Nanobody substitutions against a putative amidoligase

A leucine near the end of a helix, touched by all three binding loops of the starting nanobody, marked this site on a putative amidoligase from Eubacteriales. All structures and all gains or losses in binding were computed, and none was checked by experiment.

Target, possibly one domain of the enzyme: MAIGIQDQYFGTEIEMTGITRQRAAEKVAELFGTRAVCDGGYYGIWSVTDQEGKKWKFMYDGSIYTERRERGRMVPAGREYSTEMVSPKLSYGEMGKLQEVVRCLRHHGAKVNASCG

Starting nanobody: EVQLVESGGGQVETGGSLRLSCQASGSIDDFHSLAWFRQRPGKEREFVATILGETGFTTYGSSVKGRFTISRDNAKSTVYLQMNSLKPEDTAVYYCYAYRDGTYSWGQGTQVTVSS

Structure prediction before any mutation:
């Protein structure tokens, strides 16, 4: 059986700074009408359930150069501004959902750099 | 803060149709999320349908896909839920949800009752 693009799945990891990990999770939760939950671990992984029950995770990533906005400029910031968003398994028909999540994060100050895995 | 008022609920027989409306107190042109949720008797609030952002990405809960359609009329600041082929398990309070720029609102809900 041939598998078309609509039958395939992907996950993505999006590195970001400019917004704290908690605030990023909270804004995505508000986009979905759900809530953000922190696991309470040392780095504090924030999880957000989307409308289909899939989990979006916001994790610390020590490789990210952290920045925050100050008077219209990006300046160095603390580790709370280091975020890797890990999407759930998504179909290609869900690309629009991913785009809207990224747009939401950018609107709230995220400086975003994406990679697909 | 935008206010949301649902209408169009009521009683209908199995197989019937209803159209729910959600009137916003202001423009909905720039909302990032417009959605319907429902709470069935004895259950937690669950997702029904959404329109996300400018892409207009829509998705539906698995139990309503193919039967329900969400739409919007920006000129009237209104979100709709067209509900067809209604079943007794669709009996619930239906809530409108809207999200914009870190601000969100829930409507007060409208009752839908589907009789056998």
């Amino acid at each position: 059986m041939a598998i078309g693009i609509q039958d395939q799945y992907f996950g993505t990891e999006i590195e970001m700074t400019g917004i704290t990990r908690q605030r990023a999770a909270e804004k995505v939760a508000e986009l979905f009408g759900t809530r953000a939950v922190c696991d309470g671990g040392y780095y504090g992984i924030w999880s957000v359930t989307d409308q289909e029950g899939k989990k979006w995770k916001f994790m610390y990533d020590g490789s990210i150069y952290t920045e925050r906005r100050e008077r219209g400029r990006m300046v160095p910031a603390g580790r709370e501004y280091s975020t890797e968003m890990v999407s759930p398994k998504l179909s290609y028909g869900e690309m629009g959902k991913l785009q809207e999540v990224v747009r939401c994060l950018r609107h709230h100050g995220a400086k975003v750099n994406a990679s697909c895995g | 803060e935008v206010q949301l008022v649902e209408s169009g609920g009521g009683q209908v027989e199995t197989g019937g149709s209803l159209r729910l409306s959600c009137q916003a107190s202001g423009s909905i042109d720039d909302f990032h999320s417009l959605a319907w949720f429902r709470q069935r008797p004895g259950k937690e609030r669950e997702f029904v349908a959404t329109i996300l952002g400018e892409t207009g990405f829509t998705t539906y809960g698995s139990s309503v896909k193919g039967r329900f359609t969400i739409s919007r009329d920006n000129a009237k600041s209104t979100v709709y839920l067209q509900m067809n082929s209604l079943k007794p398990e669709d009996t619930a309070v239906y809530y409108c949800y809207a999200y914009r720029d870190g601000t969100y609102s829930w409507g007060q809900g409208t009752q839908v009752t589907v009789s056998s």

Numbering runs sequentially along each chain, without an antibody scheme. The target's Leu31 lay in a helix beside another bearing Lys97, Glu100, Arg103 and His107, with Gln51 and Glu52 in a nearby loop. Each variant was built on the best design so far, the reference, and compared with it. Substituted residues are always the binder's.

1. Leu52 to Asp in CDR2 came with Tyr97 to Ser in CDR3. The leucine had rested against target Leu31, Lys97 and Glu100, while the tyrosine hydrogen-bonded to the target's Glu30 backbone and covered Gly33. Predicted binding was greatly reduced, and no reliable pose emerged. Both substitutions removed nonpolar surface, and either could have been responsible.

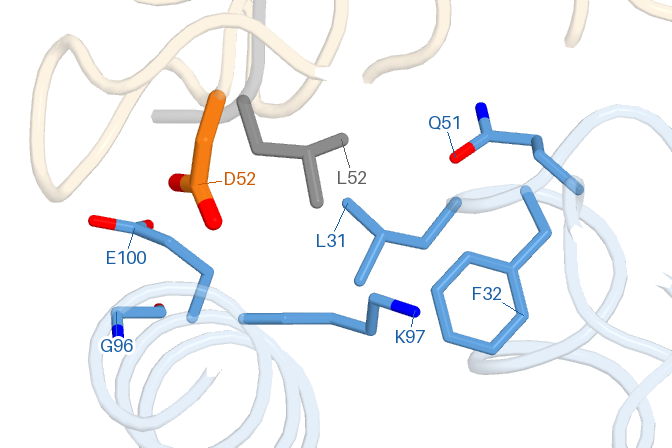
Leu52 to Asp overlaid on the earlier pose near target Leu31, Lys97 and Glu100, with the old side chain gray, the new one orange and target residues blue. These views use one predicted model apiece and draw its polar contacts as dashes; the text follows the consensus of the predictions, so the two can differ.

2. Gly102 to Asp altered a CDR3 residue that only grazed target Lys27, Glu30 and His108. The predicted effect was positive, and this variant became the reference. The aspartate formed salt bridges with target Arg23 and Lys27, suggesting that an acid suited this basic edge. The backbone of binder Asp101 also gained a hydrogen bond to target His108.

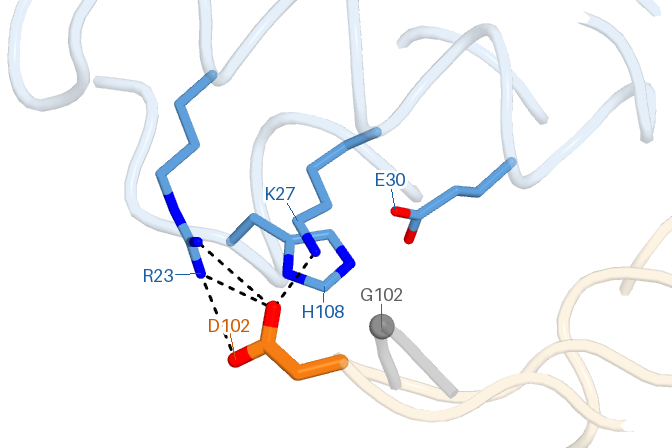
Gly102 to Asp with target Arg23, Lys27, Glu30 and His108.

3. Gly53 to Arg placed a long, basic side chain in CDR2, where the glycine had just brushed target Glu100. It was predicted to be severely damaging, leaving no dependable model of the complex. Despite the nearby acid, there may have been no room, or the turn may have needed glycine's backbone freedom.

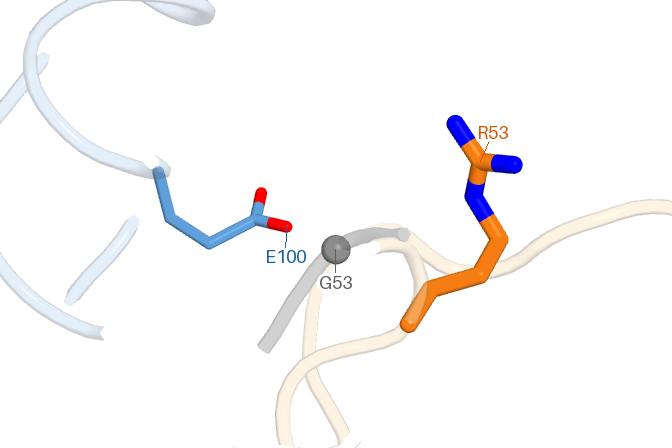
Gly53 to Arg beside target Glu100, overlaid on the earlier pose.

4. Phe57 to Tyr in CDR2 was paired with Thr103 to Gly in CDR3. The phenylalanine had lain across target Glu94, Gly96 and Lys97, and the threonine had no lasting contact. Predicted binding improved, and both substitutions were carried forward. Tyr57 stayed against Gly96 and Lys97 and added a hydrogen bond to target Glu52, although the interactions gained in variant 2 disappeared. The hydroxyl was a plausible contributor, but Gly103, still out of contact, could have helped by reshaping its loop.

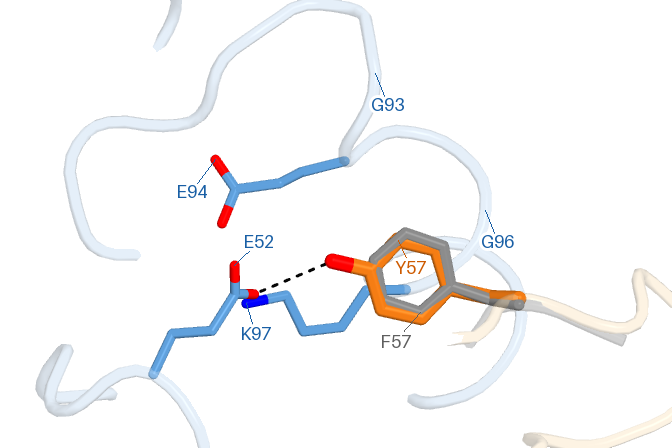
Phe57 to Tyr with target Glu52, Glu94, Gly96 and Lys97.

5. Tyr97 to Lys and Asp101 to Ser changed two CDR3 residues. The tyrosine had engaged target Glu30 and Gly33, while the aspartate hydrogen-bonded to target His107 and touched His108. The pair was expected to reduce affinity and was dropped. The lysine hardly reached the tyrosine's partners, and the serine made only a backbone hydrogen bond to His108. Binder Phe37 also left target Gly33, so losing the ring may have loosened that corner.

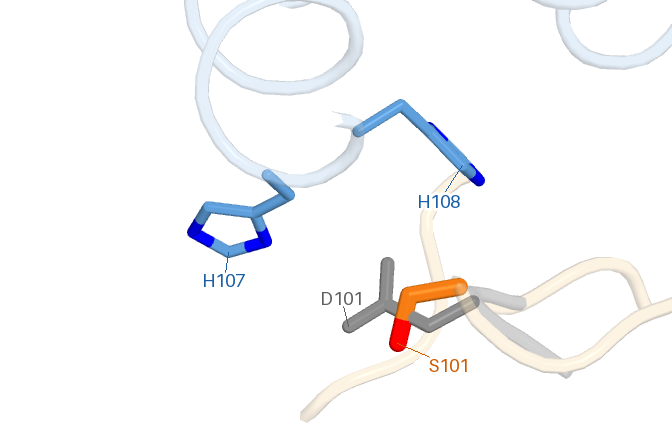
Asp101 to Ser with target His107 and His108.

6. Thr55 to Glu in CDR2 accompanied Tyr104 to Met in CDR3. The threonine had touched target Gly96 and hydrogen-bonded to Glu100 through both backbone and side chain, and the tyrosine had leaned on target Glu30. The predicted effect was negative. Both new residues made only marginal contact. Repulsion between Glu55 and target Glu100 was a reasonable suspect, though inseparable from the loss of the aromatic ring.

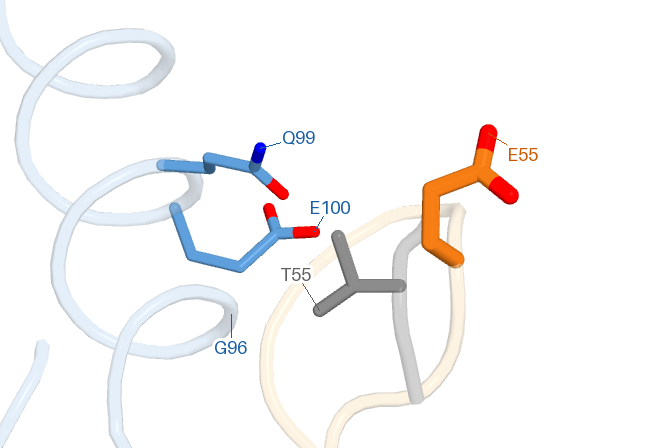
Thr55 to Glu with target Gly96, Gln99 and Glu100.

7. His32 to Tyr in CDR1 was combined with Leu52 to Ile. The histidine had contacted target Cys104 and His107, and the leucine target Leu31, Lys97 and Glu100. Predicted binding was reduced. The tyrosine traded Cys104 for His108, while the isoleucine traded Lys97 for Phe32. Both still met the target, so the contacts offered no clear explanation.

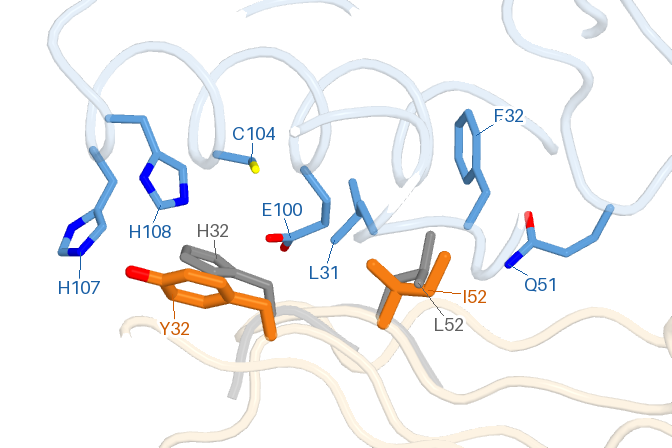
Leu52 to Ile and His32 to Tyr with target Leu31, Phe32, Cys104 and His107.

8. Tyr99 to Ala and Asp101 to Leu both fell in CDR3. The tyrosine had spanned target Glu30, Leu31 and Cys104 and hydrogen-bonded to His108, while the aspartate engaged target His107 and His108. The pair was predicted to be tolerated, with essentially no change, and the reference stood. Ala99 scarcely reached the target, but Leu101 settled against Cys104 and His107, its backbone bonding to His108. Either the leucine compensated or the tyrosine mattered less than its contacts implied.

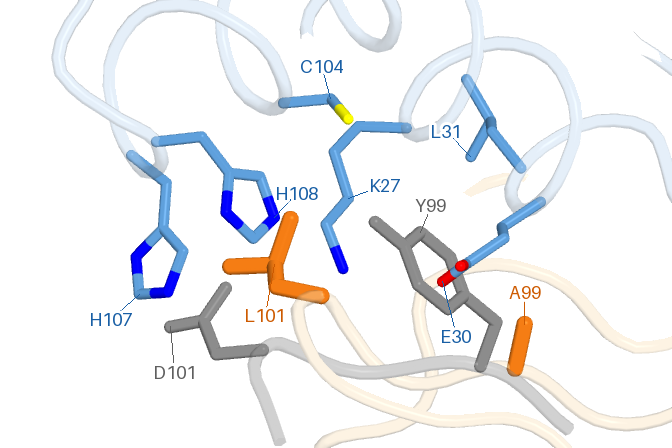
Asp101 to Leu and Tyr99 to Ala with target Glu30, Cys104, His107 and His108.

9. Tyr97 to Asn and Tyr99 to Glu replaced two rings that had together covered target Glu30, Leu31, Gly33 and Cys104. A large loss of affinity was expected, and the pose became uncertain. Since variant 8 had managed without Tyr99, the likelier causes were the loss of Tyr97 or the new acid near target Glu30.

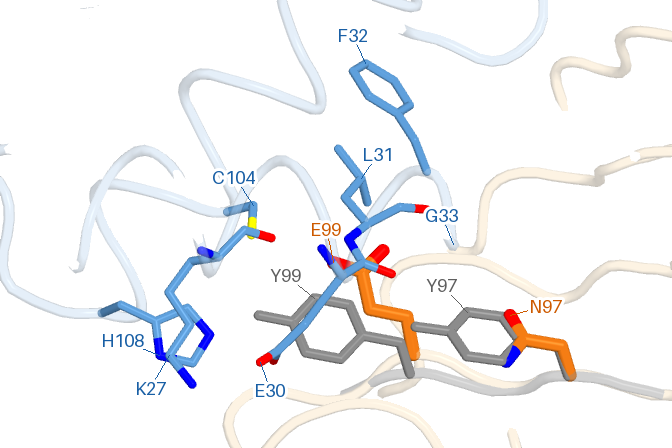
Tyr99 to Glu and Tyr97 to Asn overlaid on the earlier pose near target Glu30, Leu31 and Gly33.

10. Tyr57 to Gly and Asp101 to Gly removed two side chains, the first contacting target Glu52, Gly96 and Lys97, the second target His107 and His108. The combination was predicted to be damaging. Gly57 made no persistent contact, and Gly101 offered only a backbone hydrogen bond to His108. Lost packing and floppier loops could both have contributed.

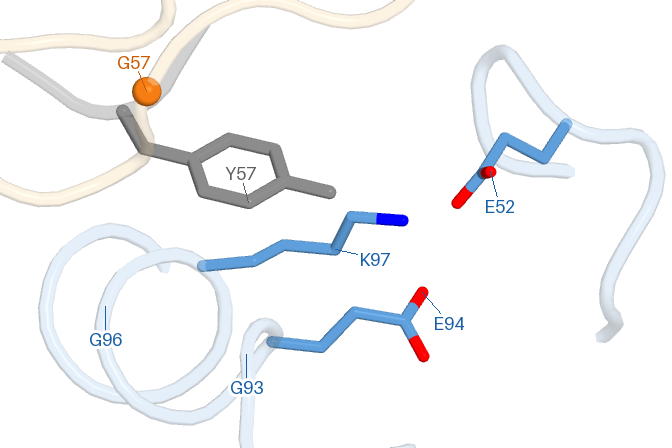
Tyr57 to Gly with target Glu52, Gly96 and Lys97.

11. Thr55 to His, on its own, replaced the residue that touched target Gly96 and bonded twice to Glu100. Predicted binding fell. The histidine made neither hydrogen bond and only skimmed Glu100, probably because its ring was too bulky to sit so close to the helix.

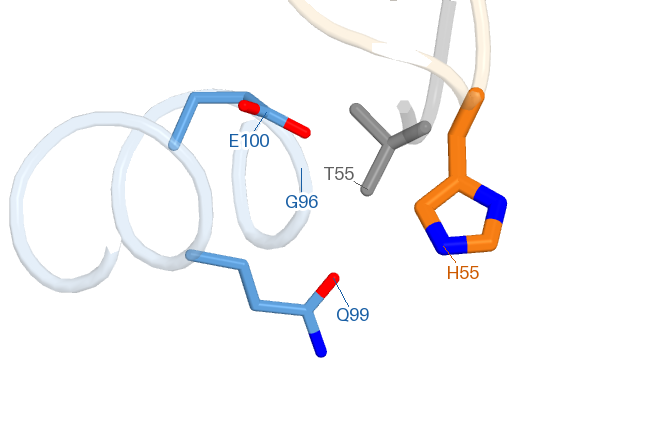
Thr55 to His with target Gly96, Gln99 and Glu100.

12. Ser33 to Gly removed a small CDR1 side chain that sat against target Leu31 and hydrogen-bonded to its backbone. The predicted effect was strongly negative. Glycine retained little contact, and binder Leu52 also lost its hold on Leu31. The serine apparently helped to seat the neighbouring loop as well as its own.

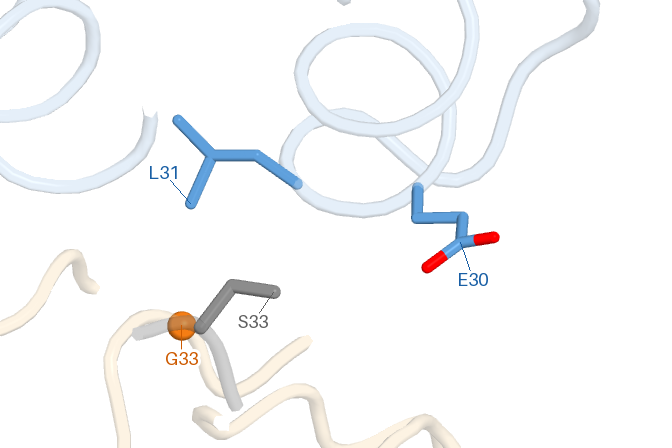
Ser33 to Gly with target Glu30 and Leu31.

13. Thr55 to Asn again changed the residue facing target Gly96 and Glu100. Predicted binding was about unchanged, so the threonine stayed. Asparagine preserved both hydrogen bonds to Glu100 and added others to target Gln99 and the Gly96 backbone. A compact, neutral donor seemed to suffice here, and the extra bonds brought no evident benefit.

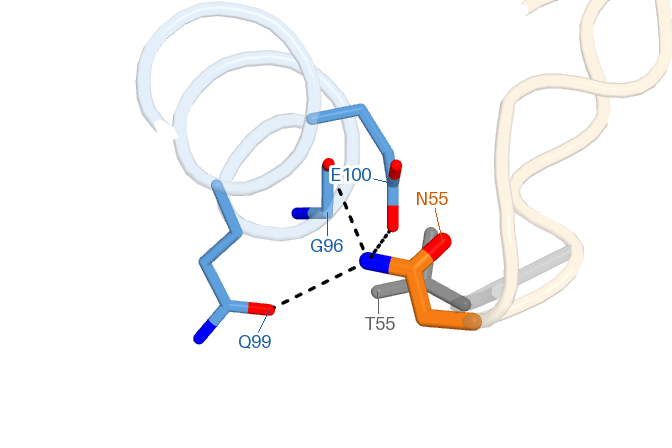
Thr55 to Asn with target Gly96, Gln99 and Glu100.

14. Glu54 to Leu in CDR2 was joined by Tyr99 to Ala. The glutamate had formed a salt bridge with target Arg103 and a backbone hydrogen bond to Glu100, and the tyrosine had contacted target Glu30, Leu31, Cys104 and His108. The pair was predicted to be advantageous and became the reference. Neither new side chain made appreciable contact. Instead, binder His32 left target Cys104 and His107 for Glu100 and Arg103, hydrogen-bonding to Glu100. That rearrangement, or the removal of an acid near Glu100, may have outweighed the losses, which included Thr55's side-chain hydrogen bond.

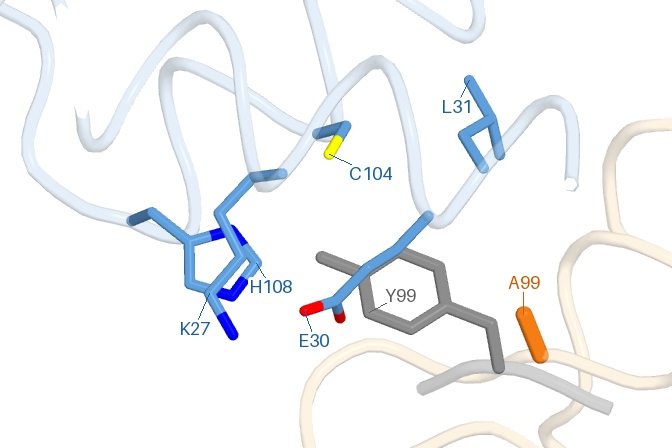
Tyr99 to Ala with target Glu30, Leu31, Cys104 and His108.

15. Thr50 to Glu and Tyr57 to Ser both lay in CDR2. The threonine had hydrogen-bonded to target Gln51, while the tyrosine bonded to target Glu52 and covered Glu94, Gly96 and Lys97. Predicted binding dropped sharply, with no trustworthy pose. An added acid near Glu52 and the missing ring were both plausible causes.

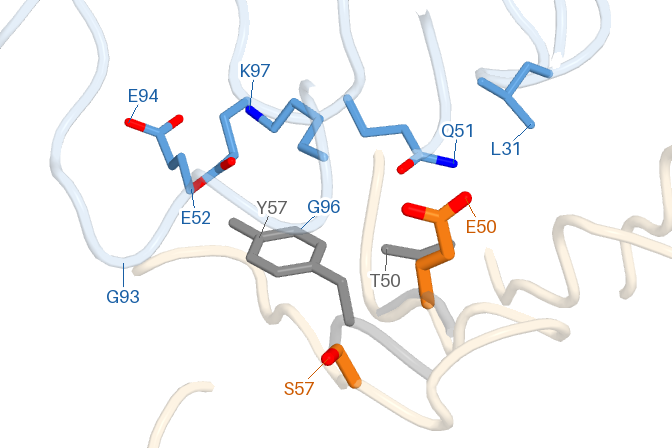
Tyr57 to Ser and Thr50 to Glu overlaid on the earlier pose near target Gln51, Glu52 and Lys97.

16. Leu52 to Val shortened a side chain that now nestled among target Leu31, Phe32 and Lys97. It was expected to reduce affinity greatly, and the binder could not be placed with confidence. Hydrophobicity alone appeared insufficient, as valine is shorter and branches closer to the backbone.

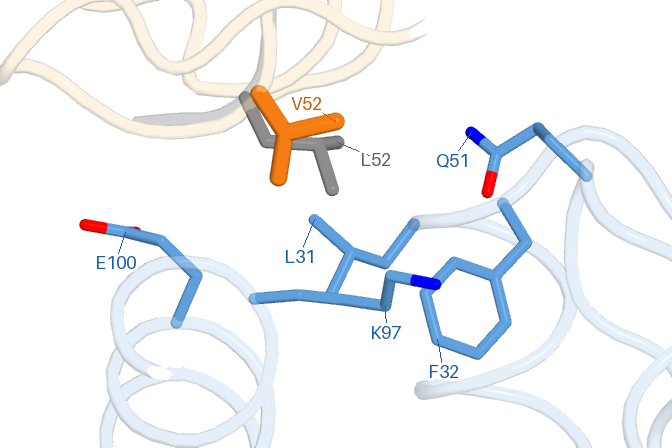
Leu52 to Val overlaid on the earlier pose near target Leu31, Phe32 and Lys97.

17. Leu52 to Asn put a polar group of similar shape against the same three target residues. This was predicted to be highly damaging, again without a convincing pose. An amide probably found no partners to repay its loss of water. Together with valine, it suggested that both shape and nonpolar character mattered.

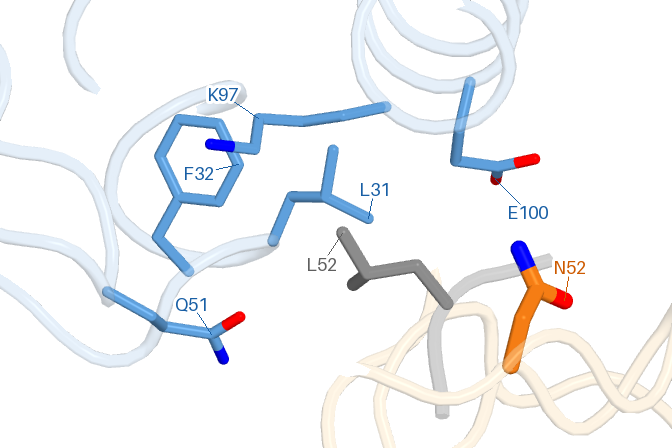
Leu52 to Asn overlaid on the earlier pose near target Leu31, Phe32 and Lys97.

18. Tyr97 to Trp enlarged the ring that covered target Gly33 and hydrogen-bonded to the Glu30 backbone. Predicted binding was much reduced. Tryptophan still lay on Gly33 but lacked the hydrogen bond, while binder Phe37 lost Gly33 and binder His32 lost target Glu100. The position seemed to need tyrosine's hydroxyl, its size, or both.

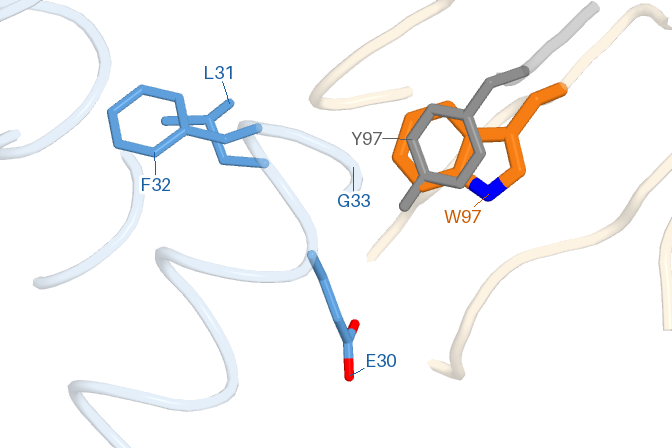
Tyr97 to Trp with target Glu30, Leu31, Phe32 and Gly33.

Variant 14 was the best overall, with a confidently modelled interface and predicted binding far better than at the start. It carried Glu54 to Leu, Phe57 to Tyr, Tyr99 to Ala, Gly102 to Asp and Thr103 to Gly.

Final nanobody: EVQLVESGGGQVETGGSLRLSCQASGSIDDFHSLAWFRQRPGKEREFVATILGLTGYTTYGSSVKGRFTISRDNAKSTVYLQMNSLKPEDTAVYYCYAARDDGYSWGQGTQVTVSS

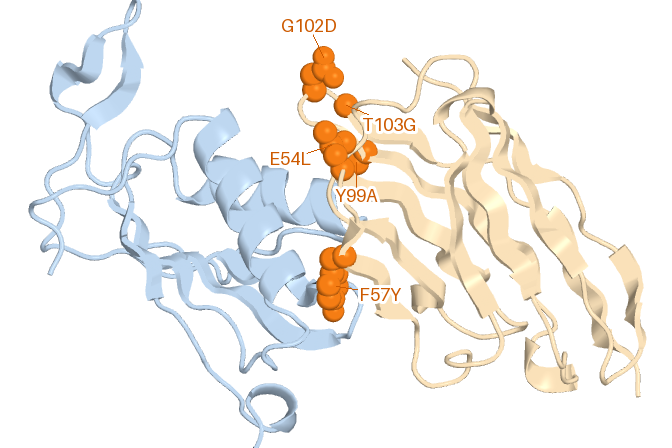
The final complex, with the target pale blue, the binder pale orange and side chains that differ from the start as orange spheres.

The predictions favored a closely fitted core around target residues 30 to 33: binder Leu52 against Leu31 and Phe32, with Ser33 and Tyr97 hydrogen-bonding to the target backbone. They also favored glycine at binder position 53, a compact neutral donor at 55 and, less directly, tyrosine at 57 reaching target Glu52 and Lys97. In the final model, binder Thr50 and Thr59 bonded to target Gln51 and Glu52, His32 bridged target Glu100 and Arg103, and Asp101 paired with Arg103. An acid at binder position 102 was predicted to help, though its salt bridges did not persist, and a large side chain at 99 appeared dispensable. The models argued against shorter or polar residues at 52, bulk at 53 or 55, removing the hydroxyl at 33 and replacing Tyr97, and more tentatively against new acids facing the target's glutamates.